Mutations in a minibinder directed at a PilZ domain-containing protein

The target is a PilZ domain-containing protein from Succinivibrionaceae.

Target sequence: MSGNKERRTFIRVELPIECRVILKGSVYDAKCLDLSATGMSLLLKNGSLAVGDSIQVISDDADDMPHIDAQAKVVRVIDPRSCKYGIKFEE

Starting binder sequence: QLPRYARAVEFFRERLERNRGSLSRSELRRIYREASEILAREVPRPDRKAGKANLLWNAFKAGMPAEDIDEVLREVFGEESYEEEEEAAQQ

Nothing here has been tested in an assay; all structures and all effects on binding are model predictions.

In round 1, p.Tyr5Phe and p.Ala53Lys, within the binding region of the binder, are predicted to disfavor binding. In helix 1, Phe5 still lies against target Asp64 but, lacking the tyrosine hydroxyl, loses the hydrogen bond to its backbone. In helix 3, Ala53 rests on target Leu15, whereas Lys53 hydrogen-bonds to that residue's backbone and reaches target Val13, Leu35 and Met65. Binder Lys49 loses its salt bridge to target Glu14. The lost polar contacts, or a charge placed among hydrophobic side chains, may outweigh the gains. The starting design remains the parent.

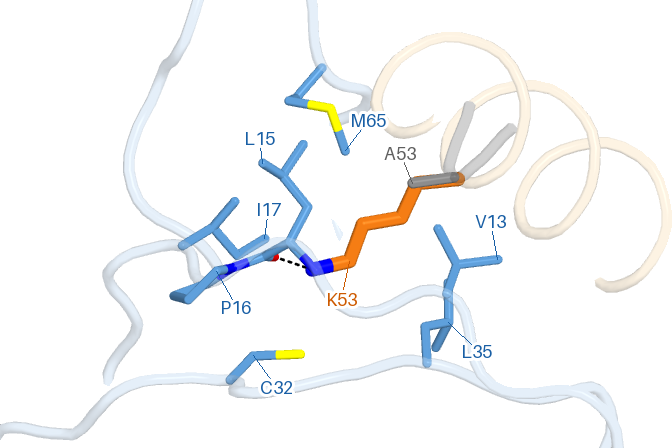
The site of p.Ala53Lys, with the old side chain in gray, the new one in orange and target residues, including Val13, Leu15, Leu35 and Met65, in blue. The close-ups each come from a single predicted structure, whose polar contacts are dashed; the text goes by what most predictions agree on, which may be fewer bonds.

Round 2 examines p.Ala53Phe and p.Asn54Lys. Predicted binding is essentially unaffected. Phe53 spreads from target Leu15 across a hydrophobic patch that includes Val13, Ile17, Leu35 and Ile68. Lys54 keeps the asparagine's contact with target Pro66, reaches Asp64 and hydrogen-bonds to the Met65 backbone. Binder Lys49 lets go of target Glu14, however, and binder Arg74 loses its bond to the target Thr9 backbone. There appears to be room for a ring at position 53, but the pair brings no net gain and is not kept.

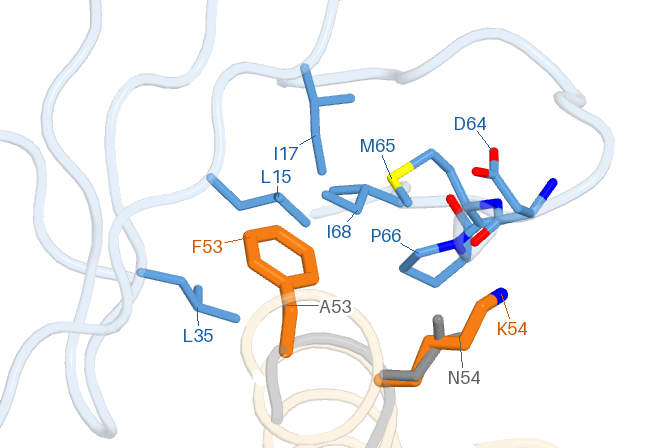
Mutations p.Ala53Phe and p.Asn54Lys beside target Leu15, Ile17, Leu35, Met65 and Pro66.

Carrying p.Ala50Val and p.Phe60Arg, both in helix 3, the round 3 design is predicted to bind more strongly than the parent. Val50 meets target Met65, as alanine does. Arg60 preserves the phenylalanine's contact with target Phe89 and adds a hydrogen bond to the Ala37 backbone, suggesting that a long side chain with a polar tip suits this site. Binder Arg74 loses its bond to target Thr9 but also moves clear of the like charge of target Arg8. The contributions of the two mutations cannot be separated, and both enter the new parent.

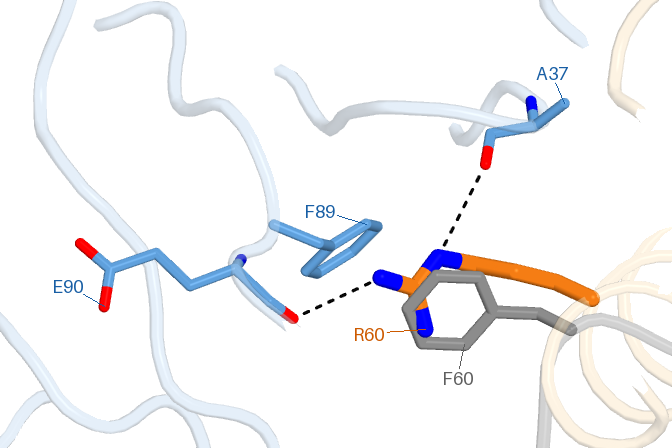
Mutation p.Phe60Arg beside target Ala37, Phe89 and Glu90.

With p.Tyr32Phe and p.Asn54His in round 4, the modelled complex appears more stable than that of the parent. Position 32, in helix 2, makes no lasting target contact with either side chain. Where Asn54 touches only target Pro66, His54 also lies against Met65 and hydrogen-bonds to the Asp64 backbone. A ring that can both pack and donate a hydrogen bond plausibly suits this target loop, although an indirect effect of Phe32 is possible. Binder Val50 shifts from target Met65 to Leu15. This design becomes the parent, and in its model binder Arg60 forms a salt bridge with target Glu91.

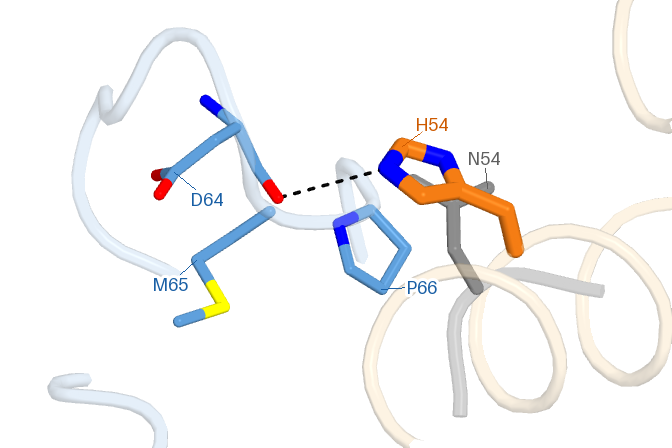
Mutation p.Asn54His beside target Asp64, Met65 and Pro66.

In round 5, p.Arg60Tyr and p.Asp70Tyr at the interface are predicted to disfavor binding strongly. Tyr60 stays on target Phe89 but cannot form the salt bridge to Glu91. In helix 4, Asp70 contacts target Phe10 and hydrogen-bonds to the Ile11 backbone; Tyr70 covers more of that loop but bonds to the target Ala37 backbone instead. Binder Leu56 and Ala66 both lose target Ala37, so the added bulk may disturb the close fit there. The parent is retained.

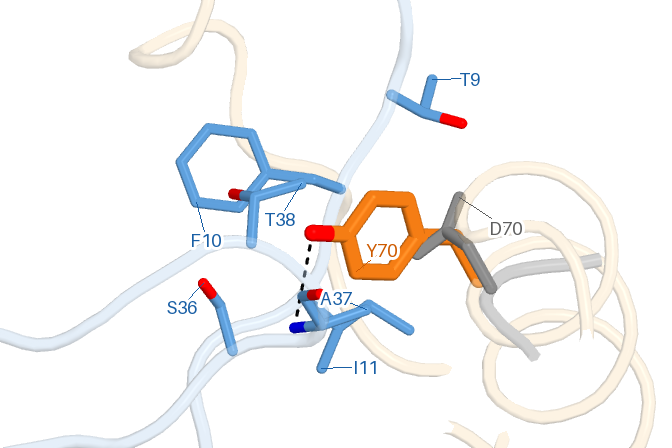
Mutation p.Asp70Tyr beside target Thr9, Phe10, Ile11 and Ala37.

Round 6 combines p.Arg60Tyr with p.Ala66Leu. Predicted binding is greatly diminished, and the pair is discarded. The binder cannot be placed reliably, so new contacts are unknown. In the parent, Ala66 of helix 4 sits against target Ala37, where leucine may be too large. Tyr60 is shared with round 5, which casts suspicion on it without isolating its effect.

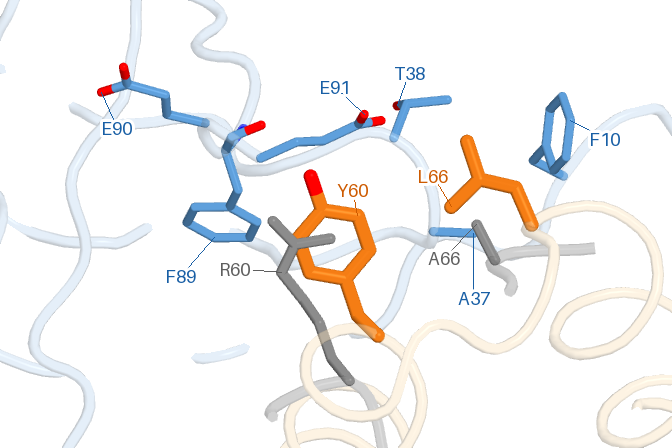
Mutations p.Arg60Tyr and p.Ala66Leu with target Phe10, Ala37, Phe89 and Glu91.

Carrying p.Asp70Ser and p.Glu84Val, the round 7 design is expected to bind about as well as the parent, which stays in place. Ser70 preserves the aspartate's contact with target Phe10 and its hydrogen bond to the Ile11 backbone, suggesting that a small polar group suffices without a negative charge. In a binder loop, Glu84 has no persistent partner, and Val84 only grazes target Thr9, Phe10 and Arg12.

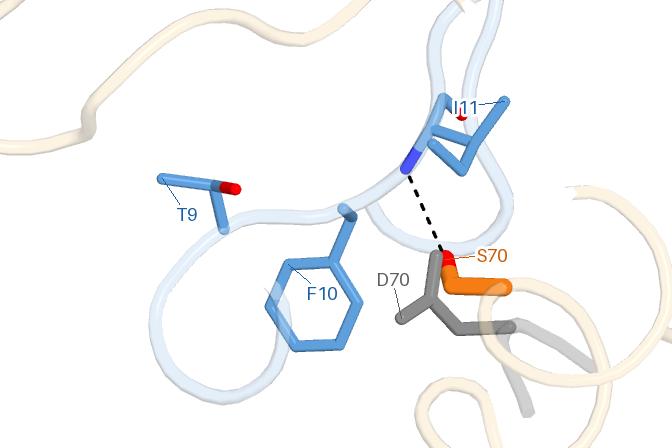
Mutation p.Asp70Ser beside target Thr9, Phe10 and Ile11.

With p.Lys49Asn and p.Leu73Val in round 8, the complex is predicted to be less stable. Lys49 of helix 3 only brushes the target, while Asn49 hydrogen-bonds to target Glu14. In helix 4, Val73 still contacts target Ile11, but with a shorter reach than leucine. The binder shifts, losing the bond from its Tyr5 to the target Asp64 backbone and the contacts of its Val50 and Lys52 with target Leu15 and Val13. This rearrangement may cost more than the new bond supplies. Neither mutation is kept.

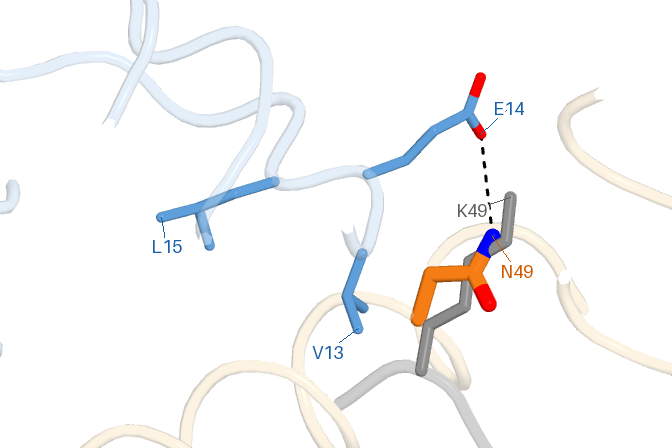
Mutation p.Lys49Asn beside target Val13, Glu14 and Leu15.

In round 9, p.Leu56His and p.Leu73Arg, within the binding region, are predicted to disfavor binding severely and are dropped. No dependable binding arrangement emerges. In the parent, Leu56 of helix 3 lies over target Leu35, Ser36 and Ala37, and Leu73 covers target Ile11. Polar or charged replacements would be costly to bury on these largely nonpolar surfaces, a likely explanation for the loss.

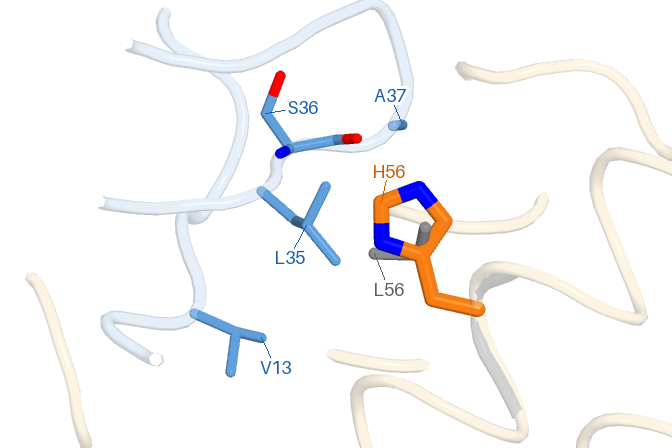
Mutation p.Leu56His with target Val13, Leu35, Ser36 and Ala37.

Round 10 tests p.Pro3Ser and p.Arg60Phe. Predicted binding is diminished. Near the binder's amino terminus, Ser3 gains a hydrogen bond to target Asp64, where proline has no stable contact. Phe60, the starting residue, keeps target Phe89 but gives up the salt bridge to Glu91. The peripheral hydrogen bond may not compensate for the arginine, and the parent stands.

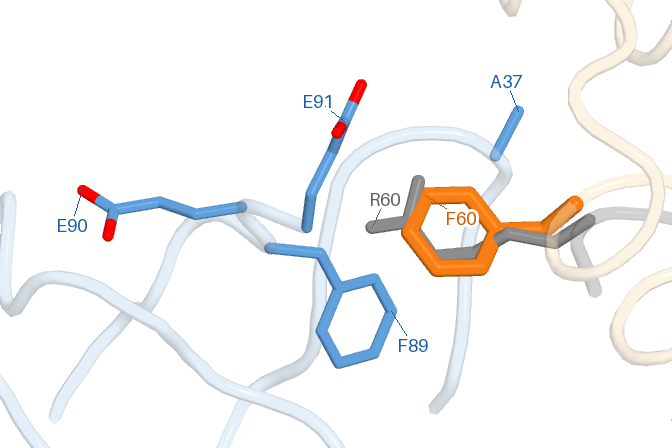
Mutation p.Arg60Phe beside target Ala37, Phe89 and Glu91.

Carrying p.Lys49His and p.Trp57Val, the round 11 design is predicted to be a weaker binder and is set aside. His49, like lysine, merely skims target Val13, Glu14 and Leu15. Trp57, in helix 3, spans the target strand residues Leu35, Ile68, Ala70 and Phe89 and hydrogen-bonds to the His67 backbone. Val57 reaches only target Pro66, and binder Arg60 loses its salt bridge too. Uncovering this hydrophobic patch is the likelier cause.

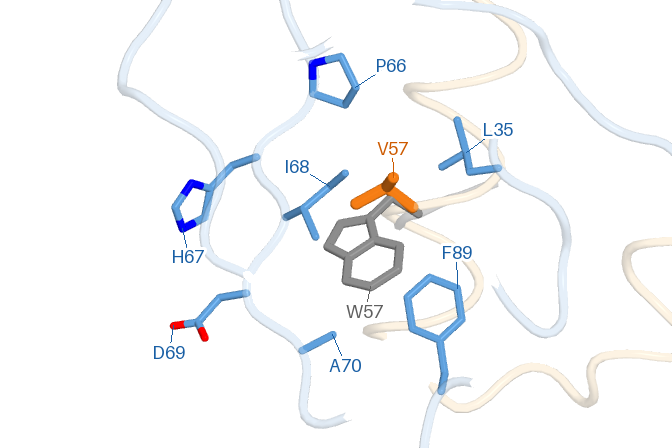
Mutation p.Trp57Val beside target Leu35, Pro66, His67, Ile68, Ala70 and Phe89.

With p.Val50Ala and p.Glu85Leu in round 12, the modelled complex appears far less stable, and the parent is kept. The model finds no trustworthy placement for the binder. In the parent, Val50 touches target Leu15, and the loop residue Glu85 has no regular target contact. Because the starting design accommodates Ala50, the contacts do not explain so large a change.

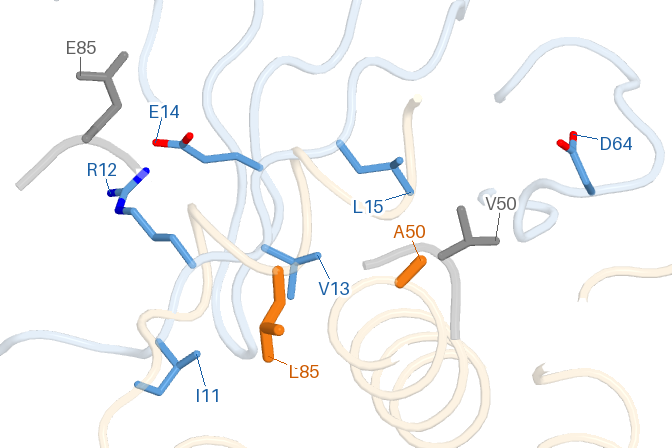
Mutations p.Glu85Leu and p.Val50Ala, laid onto the parent's pose, with target Ile11, Arg12, Leu15 and Asp64.

In round 13, the interface mutations p.Arg60Trp and p.Ile69Phe are predicted to disfavor binding markedly. Trp60 lies along target Phe89, Glu90 and Glu91 without a salt bridge. Phe69, in helix 4, contacts target Ala37 just as isoleucine does. Binder Trp57 loses target Leu35 and binder Ala66 loses target Ala37, suggesting that the larger rings displace their neighbors. The pair is not adopted.

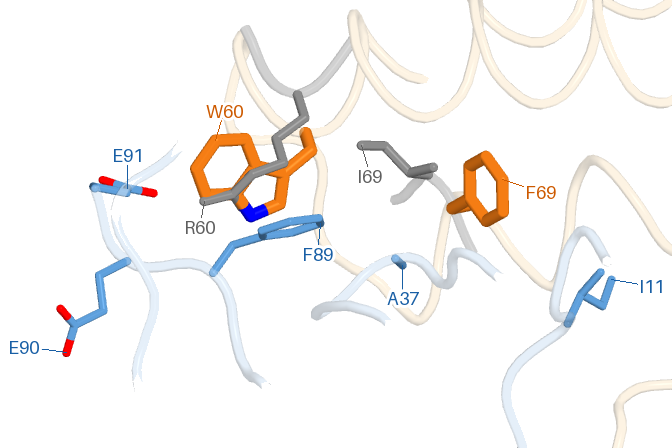
Mutations p.Arg60Trp and p.Ile69Phe beside target Ala37, Phe89, Glu90 and Glu91.

Round 14 examines p.Arg60Lys and p.Glu80Tyr. Predicted binding is sharply diminished, leaving the parent unchanged. Lys60 retains the positive charge and the contact with target Phe89, yet forms no salt bridge with Glu91. In a binder loop, Glu80 grazes target Ile11, while Tyr80 makes no sustained contact. Charge alone does not seem to reproduce arginine's interactions, but these modest changes do not account for the size of the drop.

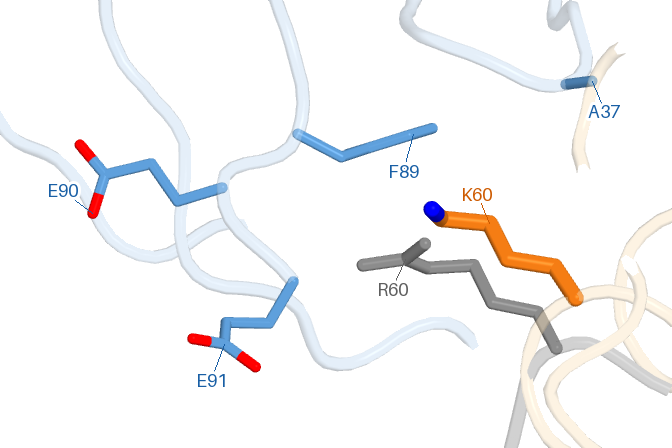
Mutation p.Arg60Lys beside target Ala37, Phe89 and Glu91.

Carrying p.Leu56Arg and p.Leu73Glu, the round 15 design is expected to bind much more weakly than the parent and is not retained. Its position on the target is unresolved. As in round 9, the leucines covering target Leu35 and Ile11 are replaced together. Position 73 has now carried either charge with a similar result, consistent with a need for nonpolar side chains at one or both sites.

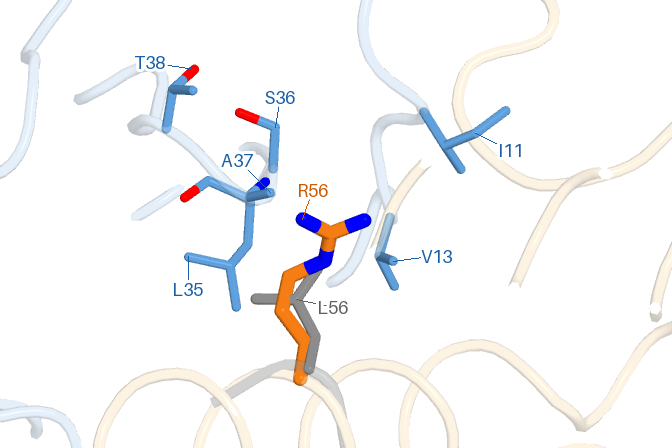
Mutation p.Leu56Arg, laid onto the parent's pose, with target Val13, Leu35, Ser36 and Ala37.

With p.Lys49Arg and p.Lys52Ile in round 16, the modelled complex appears about as stable as that of the parent, which is retained. Arg49 settles on target Val13, which lysine only brushes. Ile52, also in helix 3, keeps the contact that Lys52 makes with the same valine. That contact probably needs only an aliphatic surface, which either side chain provides.

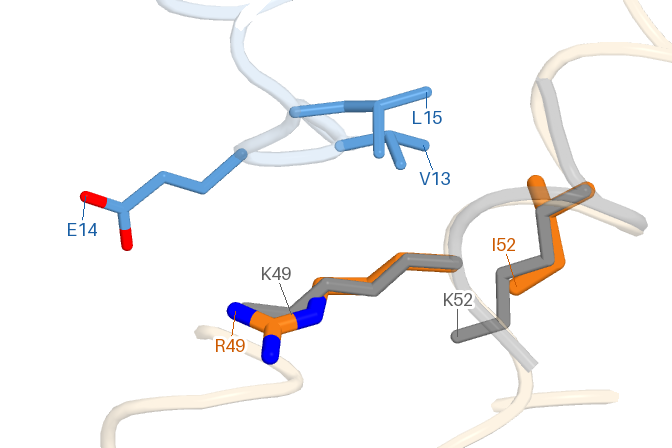
Mutations p.Lys49Arg and p.Lys52Ile beside target Val13, Glu14 and Leu15.

In round 17, p.Arg60Phe and p.Ile69Arg, within the binding region, are predicted to disfavor binding. Phe60 rests against target Phe89 and Glu91. Arg69 keeps the isoleucine's contact with target Ala37, hydrogen-bonds to its backbone and takes over the salt bridge to Glu91, while binder Trp57 loses target Leu35. As in round 10, a design with Phe60 falls short, here despite a relocated salt bridge. The parent stays.

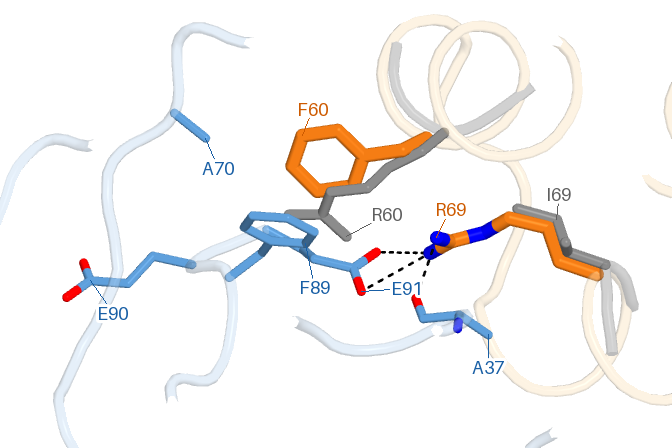
Mutations p.Arg60Phe and p.Ile69Arg beside target Ala37, Phe89 and Glu91.

Round 18 tests p.Arg60Val and p.Glu79Tyr. Predicted binding is largely unaffected, and the pair is not carried forward. Val60 contacts target Ala37 and Phe89 with no salt bridge, and the loop residue Tyr79 loses the glutamate's faint contact with target Ile11. Binder Asp70 gains a salt bridge to target Arg8, which may compensate. The bridge to target Glu91 thus seems dispensable, and its loss alone cannot explain the other results at position 60.

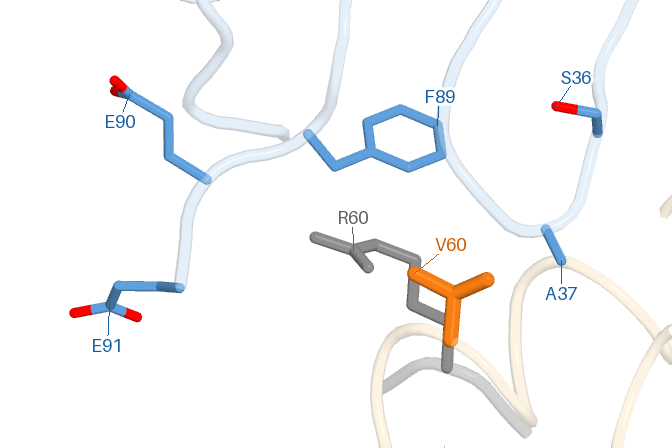
Mutation p.Arg60Val beside target Ala37, Phe89 and Glu91.

The best design overall is that of round 4, carrying p.Tyr32Phe, p.Ala50Val, p.Asn54His and p.Phe60Arg. It is predicted to bind far better than the starting design, and its interface is modelled with confidence.

Final binder sequence: QLPRYARAVEFFRERLERNRGSLSRSELRRIFREASEILAREVPRPDRKVGKAHLLWNARKAGMPAEDIDEVLREVFGEESYEEEEEAAQQ

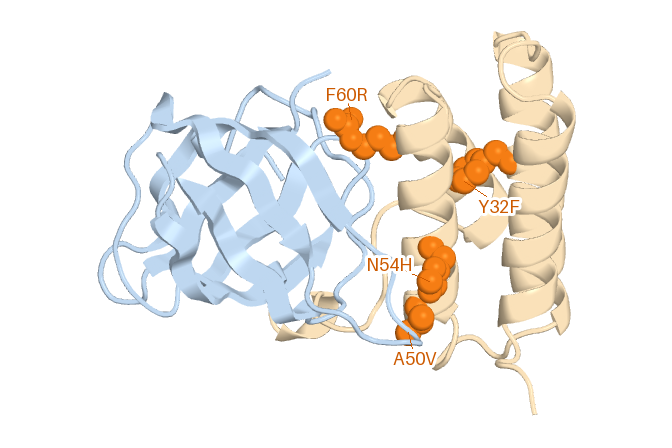
The whole final complex, with the target in pale blue, the binder in pale orange and side chains that differ from the start as orange spheres.

Because mutations were made in pairs, the preferences at individual positions are inferences. The predictions favor a hydrophobic center on binder helices 3 and 4: tryptophan at 57 over target Leu35, Ile68, Ala70 and Phe89, leucine at 56 over target Leu35 to Ala37, and leucine at 73 on target Ile11. Around it, they favor Val50 near target Leu15, the compact Ala66 and Ile69 against target Ala37, and hydrogen bonds to the target backbone, from Tyr5 and His54 to Asp64 and from a small polar residue at 70 to Ile11. Binder position 60, beside target Phe89 and Glu91, is best served by arginine, with valine tolerated in one pairing. The predictions argue against aromatic residues or lysine at 60, polar or charged residues at 56 and 73, a small residue at 57, and added bulk at 66, 69 or 70. Extra contacts bring no predicted benefit in the designs where they come at the expense of existing ones.